# Mutating a nanobody against a MarR family regulator

The target is a MarR family transcriptional regulator from Actinomycetes.

Target sequence: MGIVTALVRSTFLVNAVYSESAREHGITMPQGQLLCVLMGRPYGMTELGAVLRLAKSSLTGLVDRTERNGLVRREPDPRDTRAVLVALTPEGKRLAGEFYAETCRRIEQLPAGLDAADRDRLADLLGRVVTDNEVPPVFLDR

Starting nanobody, numbered sequentially rather than by an antibody scheme: EVQLVESGGGVVQPGGSLRLSCVASRITFSGRFVAWYRQTPGNQRDWLATILNNDFTMYADSVKGRFTVSRDNAKNTVYLQMNSLRPEDTALYYCRDLTGNYWGQGTLVTVSS

Predicted structure:
């Protein structure tokens, strides 16, 4: 299997885990991604769209649905009252933490057939690719 | 085997304070998601607070401003500082390593009027 096929199929693999974990927590995969980004801090709509790589209308719909589910809310930016931030609600914080941790556990099991040296090398090589392509921080690690 | 052991529970009067400790063995809390829950008889466990791998913290509204979660990596310990305790805070308190999905055995807190 060549590098192109390996990368493309890896996205399907990771997305399947994300989607299954999200479904079991009563949310969609895009909602799960939104919650995970917001775990670190509130975001303005423009910045959130850039991080999630979503057009404005798609992001607005996603935030609206997630707010209706009681998981996020819009609030004034304390540093600029004309600006609006999207933030987790208390229920959103609980669900995001549990969903993120479960998703991490499932993803960690995917390379179980590799020994420790190969897992470390794979993580290093993929990390270099991610960094070189300036992928936004869509999954908390630090 | 991985063990989480809570301690610091006890009986306290309303308005009092307690500090709970959760000590881990066979895992290192550094870089992990750790949360506190509580449970009253006949009810599900209620989430209280989470400390993220970067030490950012999140709280349920019922405890925000009264409870503080913190981590001491040198002691492999997560704390829950509980201030301004109320009778409704009476419960069995659990820590949970969300990263590995491990639970402690719980420590009892009783707030008596």
């Amino acid at each position: 299997m060549g590098i192109v096929t390996a990368l493309v199929r890896s996205t399907f693999l990771v997305n399947a885990v994300y989607s299954e974990s999200a479904r079991e927590h009563g949310i969609t995969m895009p909602q799960g991604q939104l919650l995970c980004v917001l775990m670190g801090r509130p975001y303005g709509m423009t910045e959130l769209g850039a991080v999630l790589r979503l057009a404005k209308s798609s992001l607005t719909g996603l935030v609206d649905r997630t707010e209706r589910n009681g998981l996020v809310r819009r609030e004034p930016d304390p540093r600029d009252t004309r600006a609006v931030l999207v933030a987790l609600t208390p229920e959103g914080k609980r669900l995001a933490g549990e969903f993120y941790a479960e998703t991490c556990r499932r993803i960690e099991q995917l390379p179980a057939g590799l020994d420790a040296a190969d897992r470390d090398r794979l993580a290093d090589l993929l990390g270099r690719v991610v960094t070189d392509n300036e992928v936004p921080p869509v999954f908390l690690d630090r | 085997e991985v063990q989480l052991v809570e301690s610091g529970g006890g009986v306290v009067q309303p308005g009092g304070s307690l500090r709970l400790s959760c000590v881990a063995s066979r895992i290192t809390f550094s870089g992990r998601f750790v949360a506190w829950y509580r449970q009253t008889p006949g009810n599900q466990r209620d989430w209280l607070a989470t400390i993220l791998n970067n030490d950012f913290t999140m709280y349920a509204d019922s405890v925000k401003g009264r409870f503080t979660v913190s981590r001491d990596n040198a002691k492999n310990t997560v704390y829950l500082q509980m201030n301004s305790l109320r009778p409704e805070d009476t419960a069995l308190y659990y820590c949970r390593d969300l990263t590995g999905n491990y639970w402690g055995q719980g420590t009892l807190v009783t707030v008596s009027s």

All structures and binding changes here are computed predictions, not measurements.

## CDR2 and CDR3 at the target's Met39 and Glu98

The binder's Leu52, in CDR2, rests on the target's Met39, and its Leu98, in CDR3, on the target's Glu98. Does Leu52Pro+Leu98Lys help or harm binding?

Prediction: It harms binding. The mutant cannot be placed reliably on the target, perhaps because proline distorts CDR2, though either mutation could be responsible. The parent sequence, meaning the best design so far, stays unchanged.

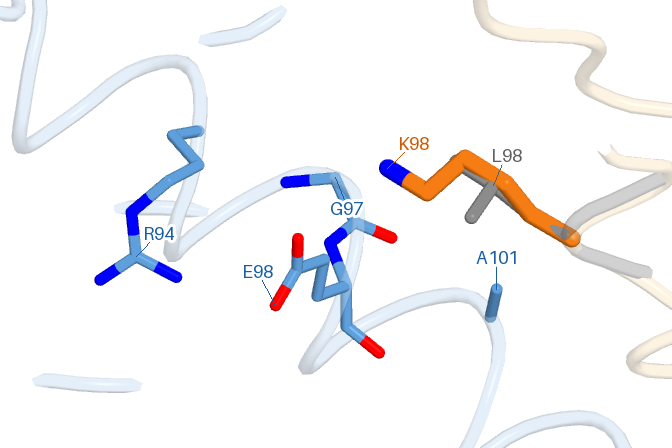
Leu98Lys is overlaid on the parent's pose near target Glu98, with the old side chain gray, the new one orange and target residues blue. Dashes in these pictures mark polar contacts in a single prediction; the discussion ignores those that don't recur across predictions.

The binder's Arg96, in CDR3, forms a salt bridge with target Glu98. With the leucine on target Met39 also changing, how does Leu52Lys+Arg96Lys look?

Prediction: Poor; binding deteriorates, and no dependable pose emerges. Lysine may be too polar to replace leucine, or a poor geometric substitute for arginine.

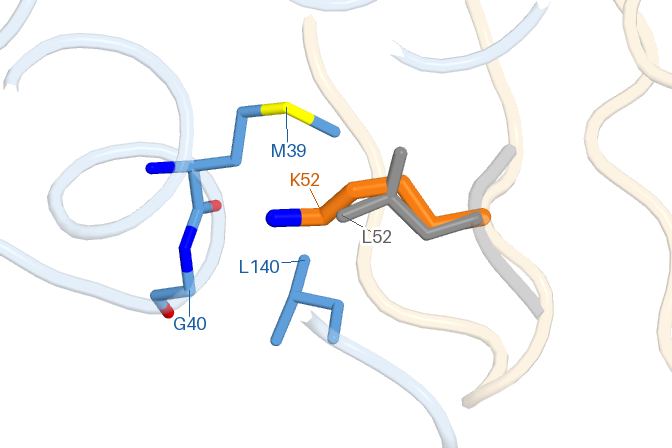
Leu52Lys is overlaid on the parent's pose near target Met39, Gly40 and Leu140.

The binder's Met58, in CDR2, lies against target Lys93. Which way, if any, does Met58Leu move binding?

Prediction: Downward, leaving the docking uncertain. Branched leucine may fit this surface less readily than flexible methionine.

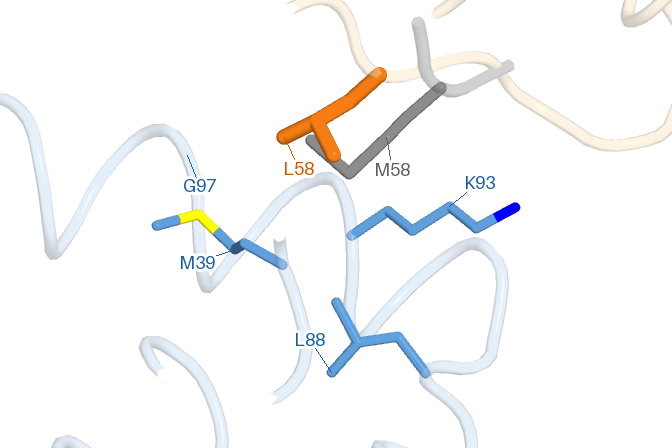
Met58Leu is shown with target Met39 and Lys93.

## CDR1 and CDR2 along the target's helices and tail

The binder's Phe33, in CDR1, contacts target Met39 and Tyr100. Does Phe33Val bind more strongly than the parent sequence?

Prediction: Yes, far more strongly, and it becomes the parent sequence. Val33 sits against target Tyr100 and Ala101. The binder's Asn53 gains packing and a hydrogen bond with that tyrosine, while its Phe56 meets target Gly40. The smaller side chain probably lets CDR2 settle closer.

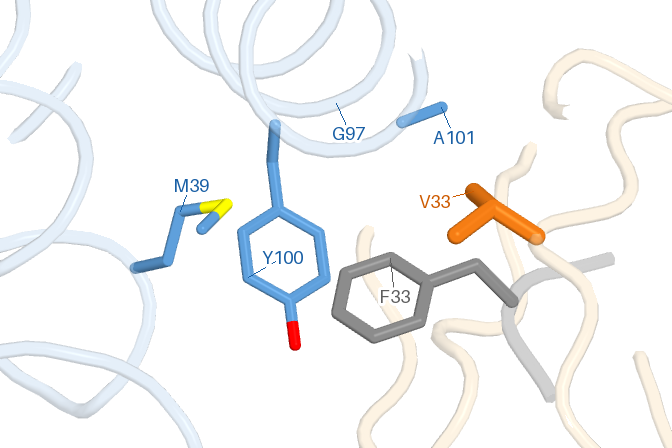
Phe33Val is shown with target Met39, Tyr100 and Ala101.

The binder's Met58 now touches both Met39 and Lys93 of the target. Is there any penalty for Met58Leu in this setting?

Prediction: Yes, a penalty, so methionine stays. Leucine touches the same residues, and the contacts do not explain the loss.

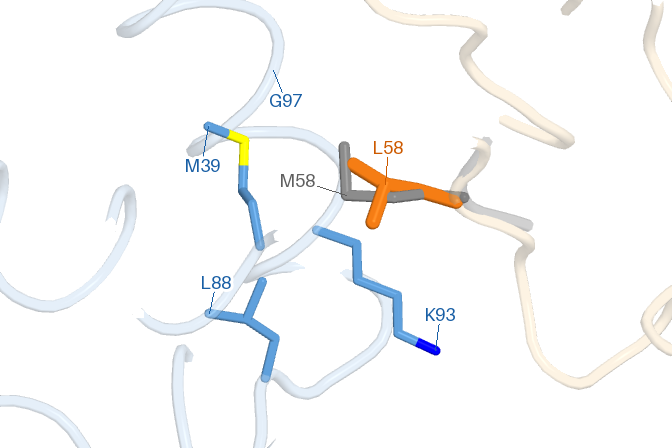
Met58Leu is shown with target Met39, Leu88 and Lys93.

The binder's Gly31 grazes target Arg142, its Leu52 spans target Met39 and Leu140, and its Leu98 meets target Glu98. Is Gly31Ser+Leu52Asn+Leu98Ile weaker or stronger?

Prediction: Much weaker, with no trustworthy pose. Polar asparagine may suit the greasy methionine and leucine poorly, but its effect is not isolated.

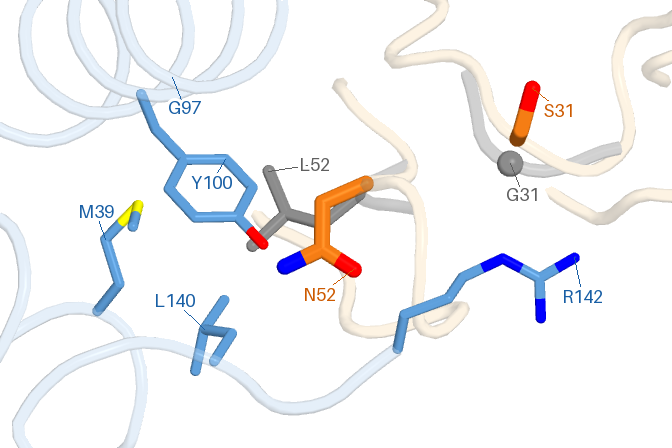
Leu52Asn+Gly31Ser is overlaid on the parent's pose near target Met39, Leu140 and Arg142.

The binder's Ser30 hydrogen-bonds to target Arg142, and its Asn54 brushes target Leu140 and Asp141, beside the patch its Leu52 covers. Does Ser30Thr+Leu52Asp+Asn54Ala help or harm?

Prediction: It harms binding greatly, and the mutant finds no convincing placement. The cost of burying a charged aspartate against hydrophobic side chains is one plausible cause.

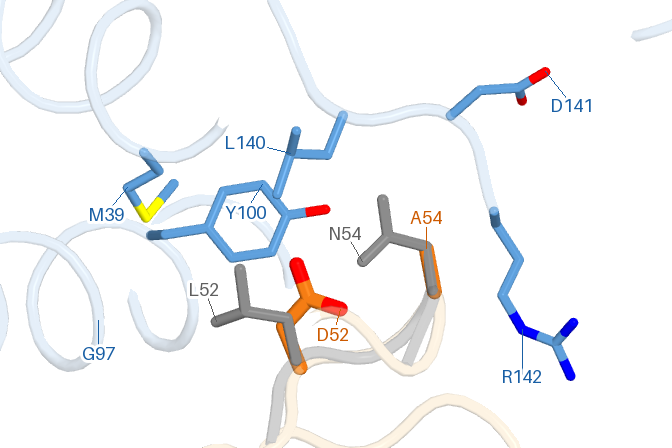
Leu52Asp+Asn54Ala is overlaid on the parent's pose near target Met39, Leu140 and Asp141.

Take the binder's Asn54 again, near target Asp141, together with its Met58 on target Met39 and Lys93. How does Asn54Asp+Met58Phe look?

Prediction: Very poor; binding falls sharply and the pose is unresolved. The new aspartate might repel target Asp141, or the rigid ring might crowd its neighbors.

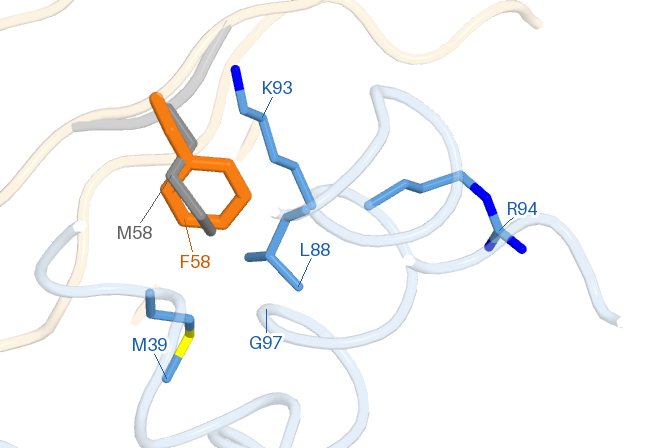
Met58Phe is overlaid on the parent's pose near target Met39 and Lys93.

The binder's Val33 lies against Tyr100 and Ala101 on a target helix. In what direction does Val33Trp move binding?

Prediction: Steeply downward, without a reliable pose. Tryptophan is probably too bulky for a site where valine already outperforms phenylalanine.

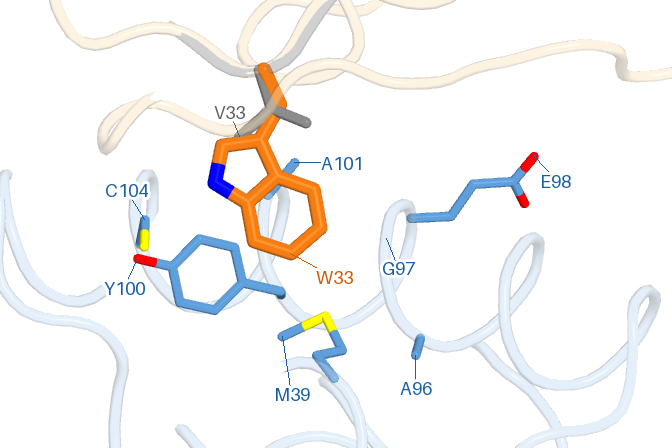
Val33Trp is overlaid on the parent's pose near target Gly97, Tyr100 and Ala101.

The binder's Ser30 makes its hydrogen bond to target Arg142, while its Phe56 covers target Gly40. Does Ser30Arg+Phe56Ile improve on the parent sequence?

Prediction: Yes, binding strengthens, and both mutations are carried forward. Arg30 has no lasting partner and Ile56 only skims target Met39 and Gly40, so the contacts leave the gain unexplained.

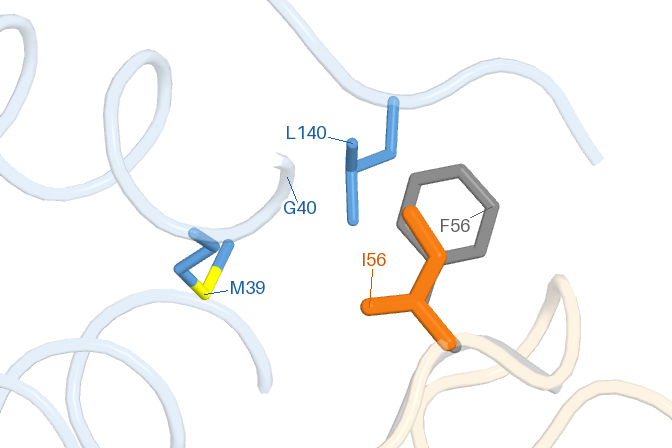
Phe56Ile is shown with target Met39, Gly40 and Leu140.

In this parent sequence, Val33 still meets target Tyr100 and Ala101. Does the reversion Val33Phe carry a penalty?

Prediction: Yes, a large one. The ring keeps both contacts and adds target Met39 and Gly97, but the binder's Asn53 loses its packing and hydrogen bond with target Tyr100. A larger residue can touch more while apparently holding a neighbor away.

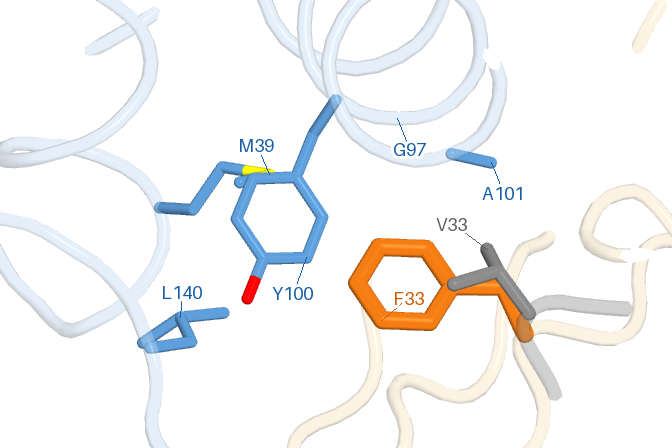
Val33Phe is shown with target Met39, Gly97, Tyr100 and Ala101.

## The three CDRs around the target's Lys93 to Glu108

The binder's Arg96 and Leu98 both engage target Glu98, by a salt bridge and by packing respectively. Is Arg96Tyr+Leu98Tyr weaker or stronger?

Prediction: Far weaker, with no credible docking. Neutral tyrosine cannot form the salt bridge, and two rings may crowd the helix.

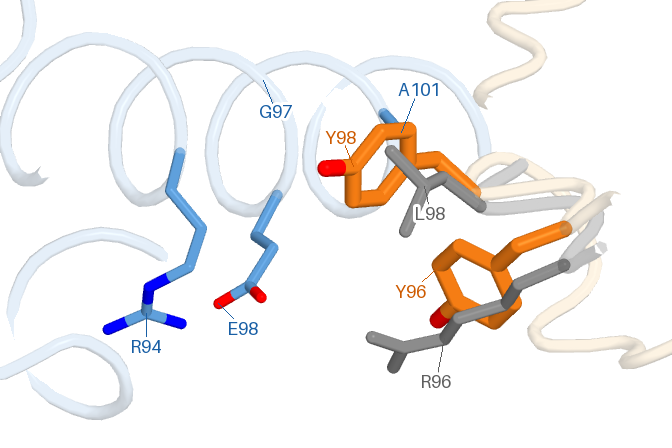
Arg96Tyr+Leu98Tyr is shown with target Arg94, Glu98 and Ala101.

The binder's Phe29 has no steady partner, its Val33 meets target Tyr100 and Ala101, and its Ile56 skims target Met39 and Gly40. Does Phe29Leu+Val33Phe+Ile56Phe help or harm?

Prediction: It harms binding severely. Leu29 stays unengaged, Phe33 keeps valine's partners and Phe56 covers target Gly40. The binder's Asn53 again loses its hold on target Tyr100, echoing Val33Phe alone and suggesting the same cause.

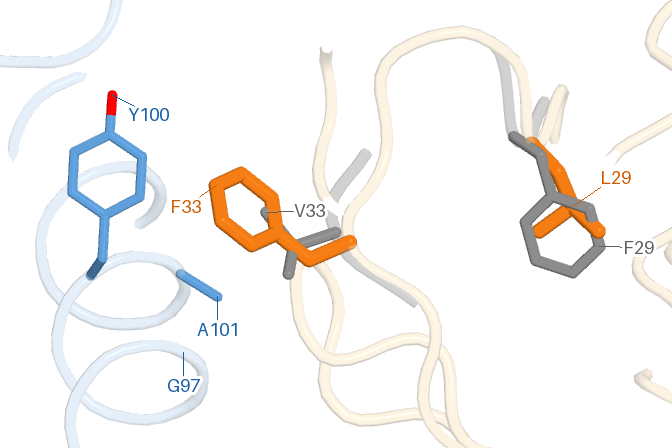
Val33Phe+Phe29Leu is shown with target Gly97, Tyr100 and Ala101.

The binder's Leu52 contacts target Met39 and Leu140, its Met58 contacts target Met39 and Lys93, and its Gly100, in CDR3, just reaches target Arg105. How does Leu52Tyr+Met58Gln+Gly100Gln look?

Prediction: Very poor; binding deteriorates greatly. Yet Tyr52 and Gln58 hydrogen-bond to the target backbone at Gly97 and Met39 respectively, and Gln100 leans on target Arg105. These contacts do not explain the loss; perhaps they fail to repay the cost of stripping water from polar groups.

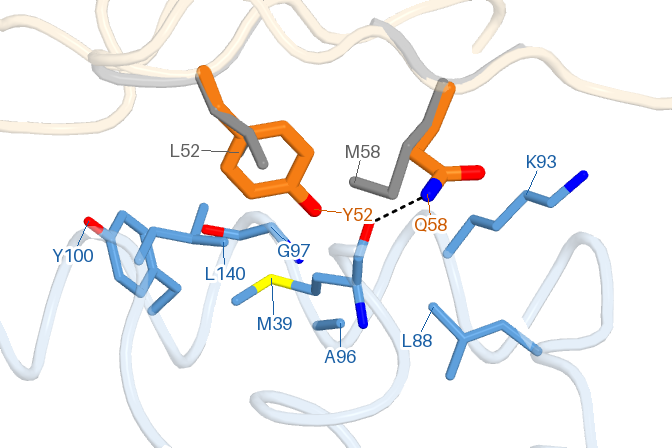
Leu52Tyr+Met58Gln is shown with target Met39, Lys93 and Gly97.

The binder's Arg32, in CDR1, has no stable contact, its Met58 rests on target Met39 and Lys93, and its Thr99, in CDR3, grazes target Ala101 and Arg105. Which way does Arg32Gln+Met58Leu+Thr99Met move binding?

Prediction: Upward, and this becomes the parent sequence. Gln32 remains free, Leu58 keeps the same partners, and Met99 lies along target Ala101, Cys104 and Arg105. The binder's Leu52, Ile56 and Leu98 gain packing on target Tyr100, Leu140 and Ala101 respectively, while its framework Tyr37 loses a hydrogen bond to target Glu98. Since Met58Leu alone fares worse in earlier parents, the longer nonpolar reach of Met99 is a plausible contributor, though no mutant isolates it.

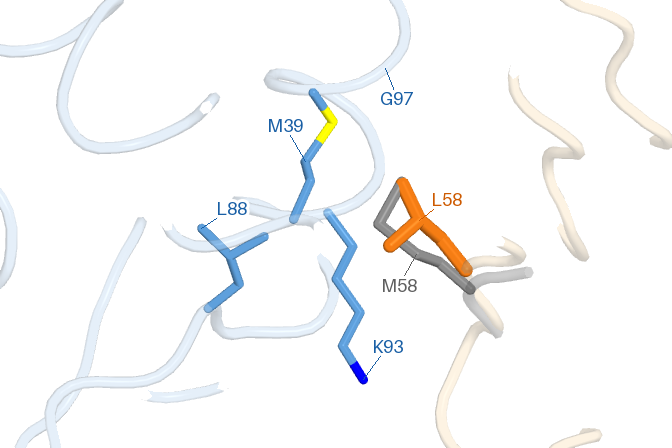
Met58Leu is shown with target Met39, Lys93 and Gly97.

The binder's Asn53 hydrogen-bonds to target Tyr100, its Ile56 meets target Leu140, and its Leu98 covers target Glu98 and Ala101. Does Asn53Phe+Ile56Val+Leu98Asn strengthen binding?

Prediction: No, binding weakens drastically and no clear pose remains. Phenylalanine's side chain cannot make that hydrogen bond, and the other mutations remove nonpolar surface, so each may contribute.

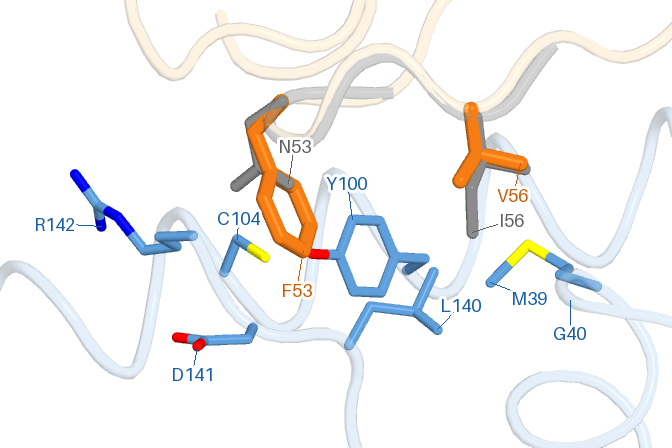
Asn53Phe+Ile56Val is overlaid on the parent's pose near target Tyr100 and Leu140.

The binder's Tyr59, in CDR2, makes only glancing contact with target Lys93. Is there any penalty for Tyr59Gly?

Prediction: Essentially none, and no bonus either, so tyrosine stays. Glycine's contact is similarly faint, suggesting that the ring adds little. The binder's Lys64 no longer sits near the like-charged target Lys93, without evident benefit.

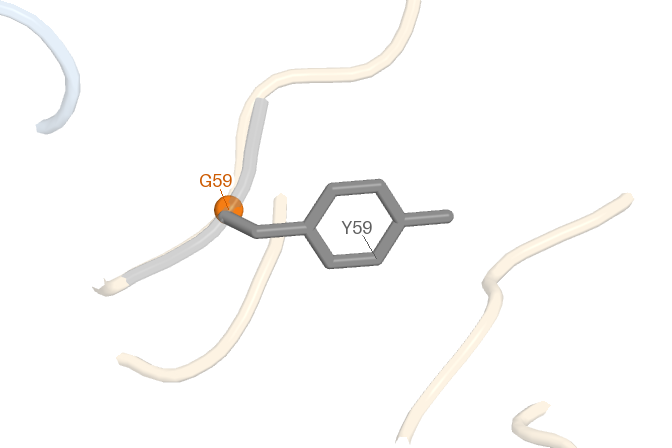
Tyr59Gly is shown with no target residue close enough to draw.

The binder's Ile56 rests on target Leu140, and its Met99 on target Ala101, Cys104 and Arg105. Is Ile56Met+Met99Trp weaker or stronger?

Prediction: Weaker. Met56 shifts to target Met39 and Gly40, while Trp99 trades target Ala101 for packing and a hydrogen bond with target Glu108. The binder's Tyr37 and Leu52 regain target Glu98 and Leu140 respectively, but its Leu98 also leaves target Ala101. Uncovering that alanine may outweigh the gains.

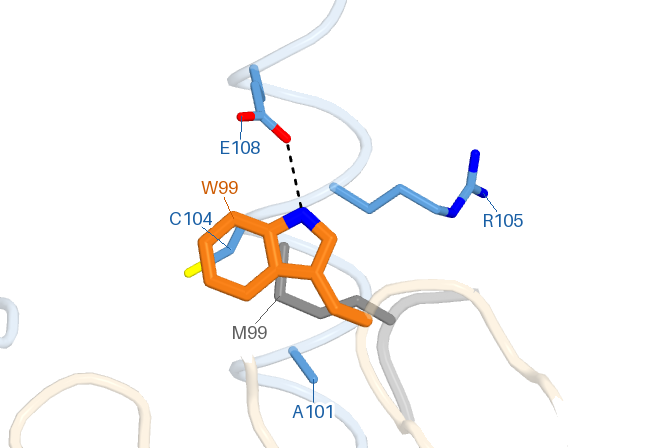
Met99Trp is shown with target Ala101, Cys104, Arg105 and Glu108.

## The whole interface

The best design is Ser30Arg+Arg32Gln+Phe33Val+Phe56Ile+Met58Leu+Thr99Met. It is predicted to bind far better than the starting nanobody, with a confidently modelled interface.

Final sequence: EVQLVESGGGVVQPGGSLRLSCVASRITFRGQVVAWYRQTPGNQRDWLATILNNDITLYADSVKGRFTVSRDNAKNTVYLQMNSLRPEDTALYYCRDLMGNYWGQGTLVTVSS

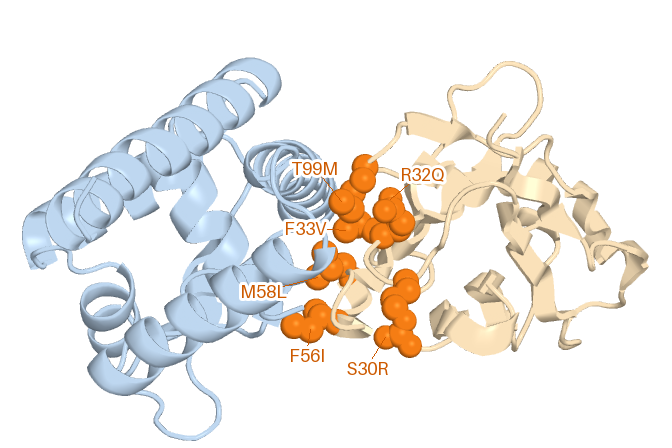
The final complex shows the target in pale blue and the binder in pale orange, with side chains that differ from the start as orange spheres.

The predictions most clearly favor a small hydrophobic residue, valine, at binder position 33, against target Tyr100 and Ala101, with the binder's Asn53 hydrogen-bonding to that tyrosine.

More tentatively, because the evidence comes mostly from combined mutations, they favor nonaromatic, nonpolar side chains around this core. The binder's Leu52, Ile56 and Leu58 (or Met58) cover target Met39, Lys93, Tyr100 and Leu140, while its Leu98 and Met99 follow the target helix from Glu98 to Arg105. The binder's Arg96 supplies the salt bridge to target Glu98. Its framework Trp47 rests on target Lys93 and Arg94, and its Asp61 on target Pro90, though neither is tested.

The predictions disfavor large aromatic rings at binder position 33, along with combinations that put proline or polar residues at 52, replace Leu98, or remove Asn53 or Arg96. Added contacts or hydrogen bonds alone do not ensure better predicted binding.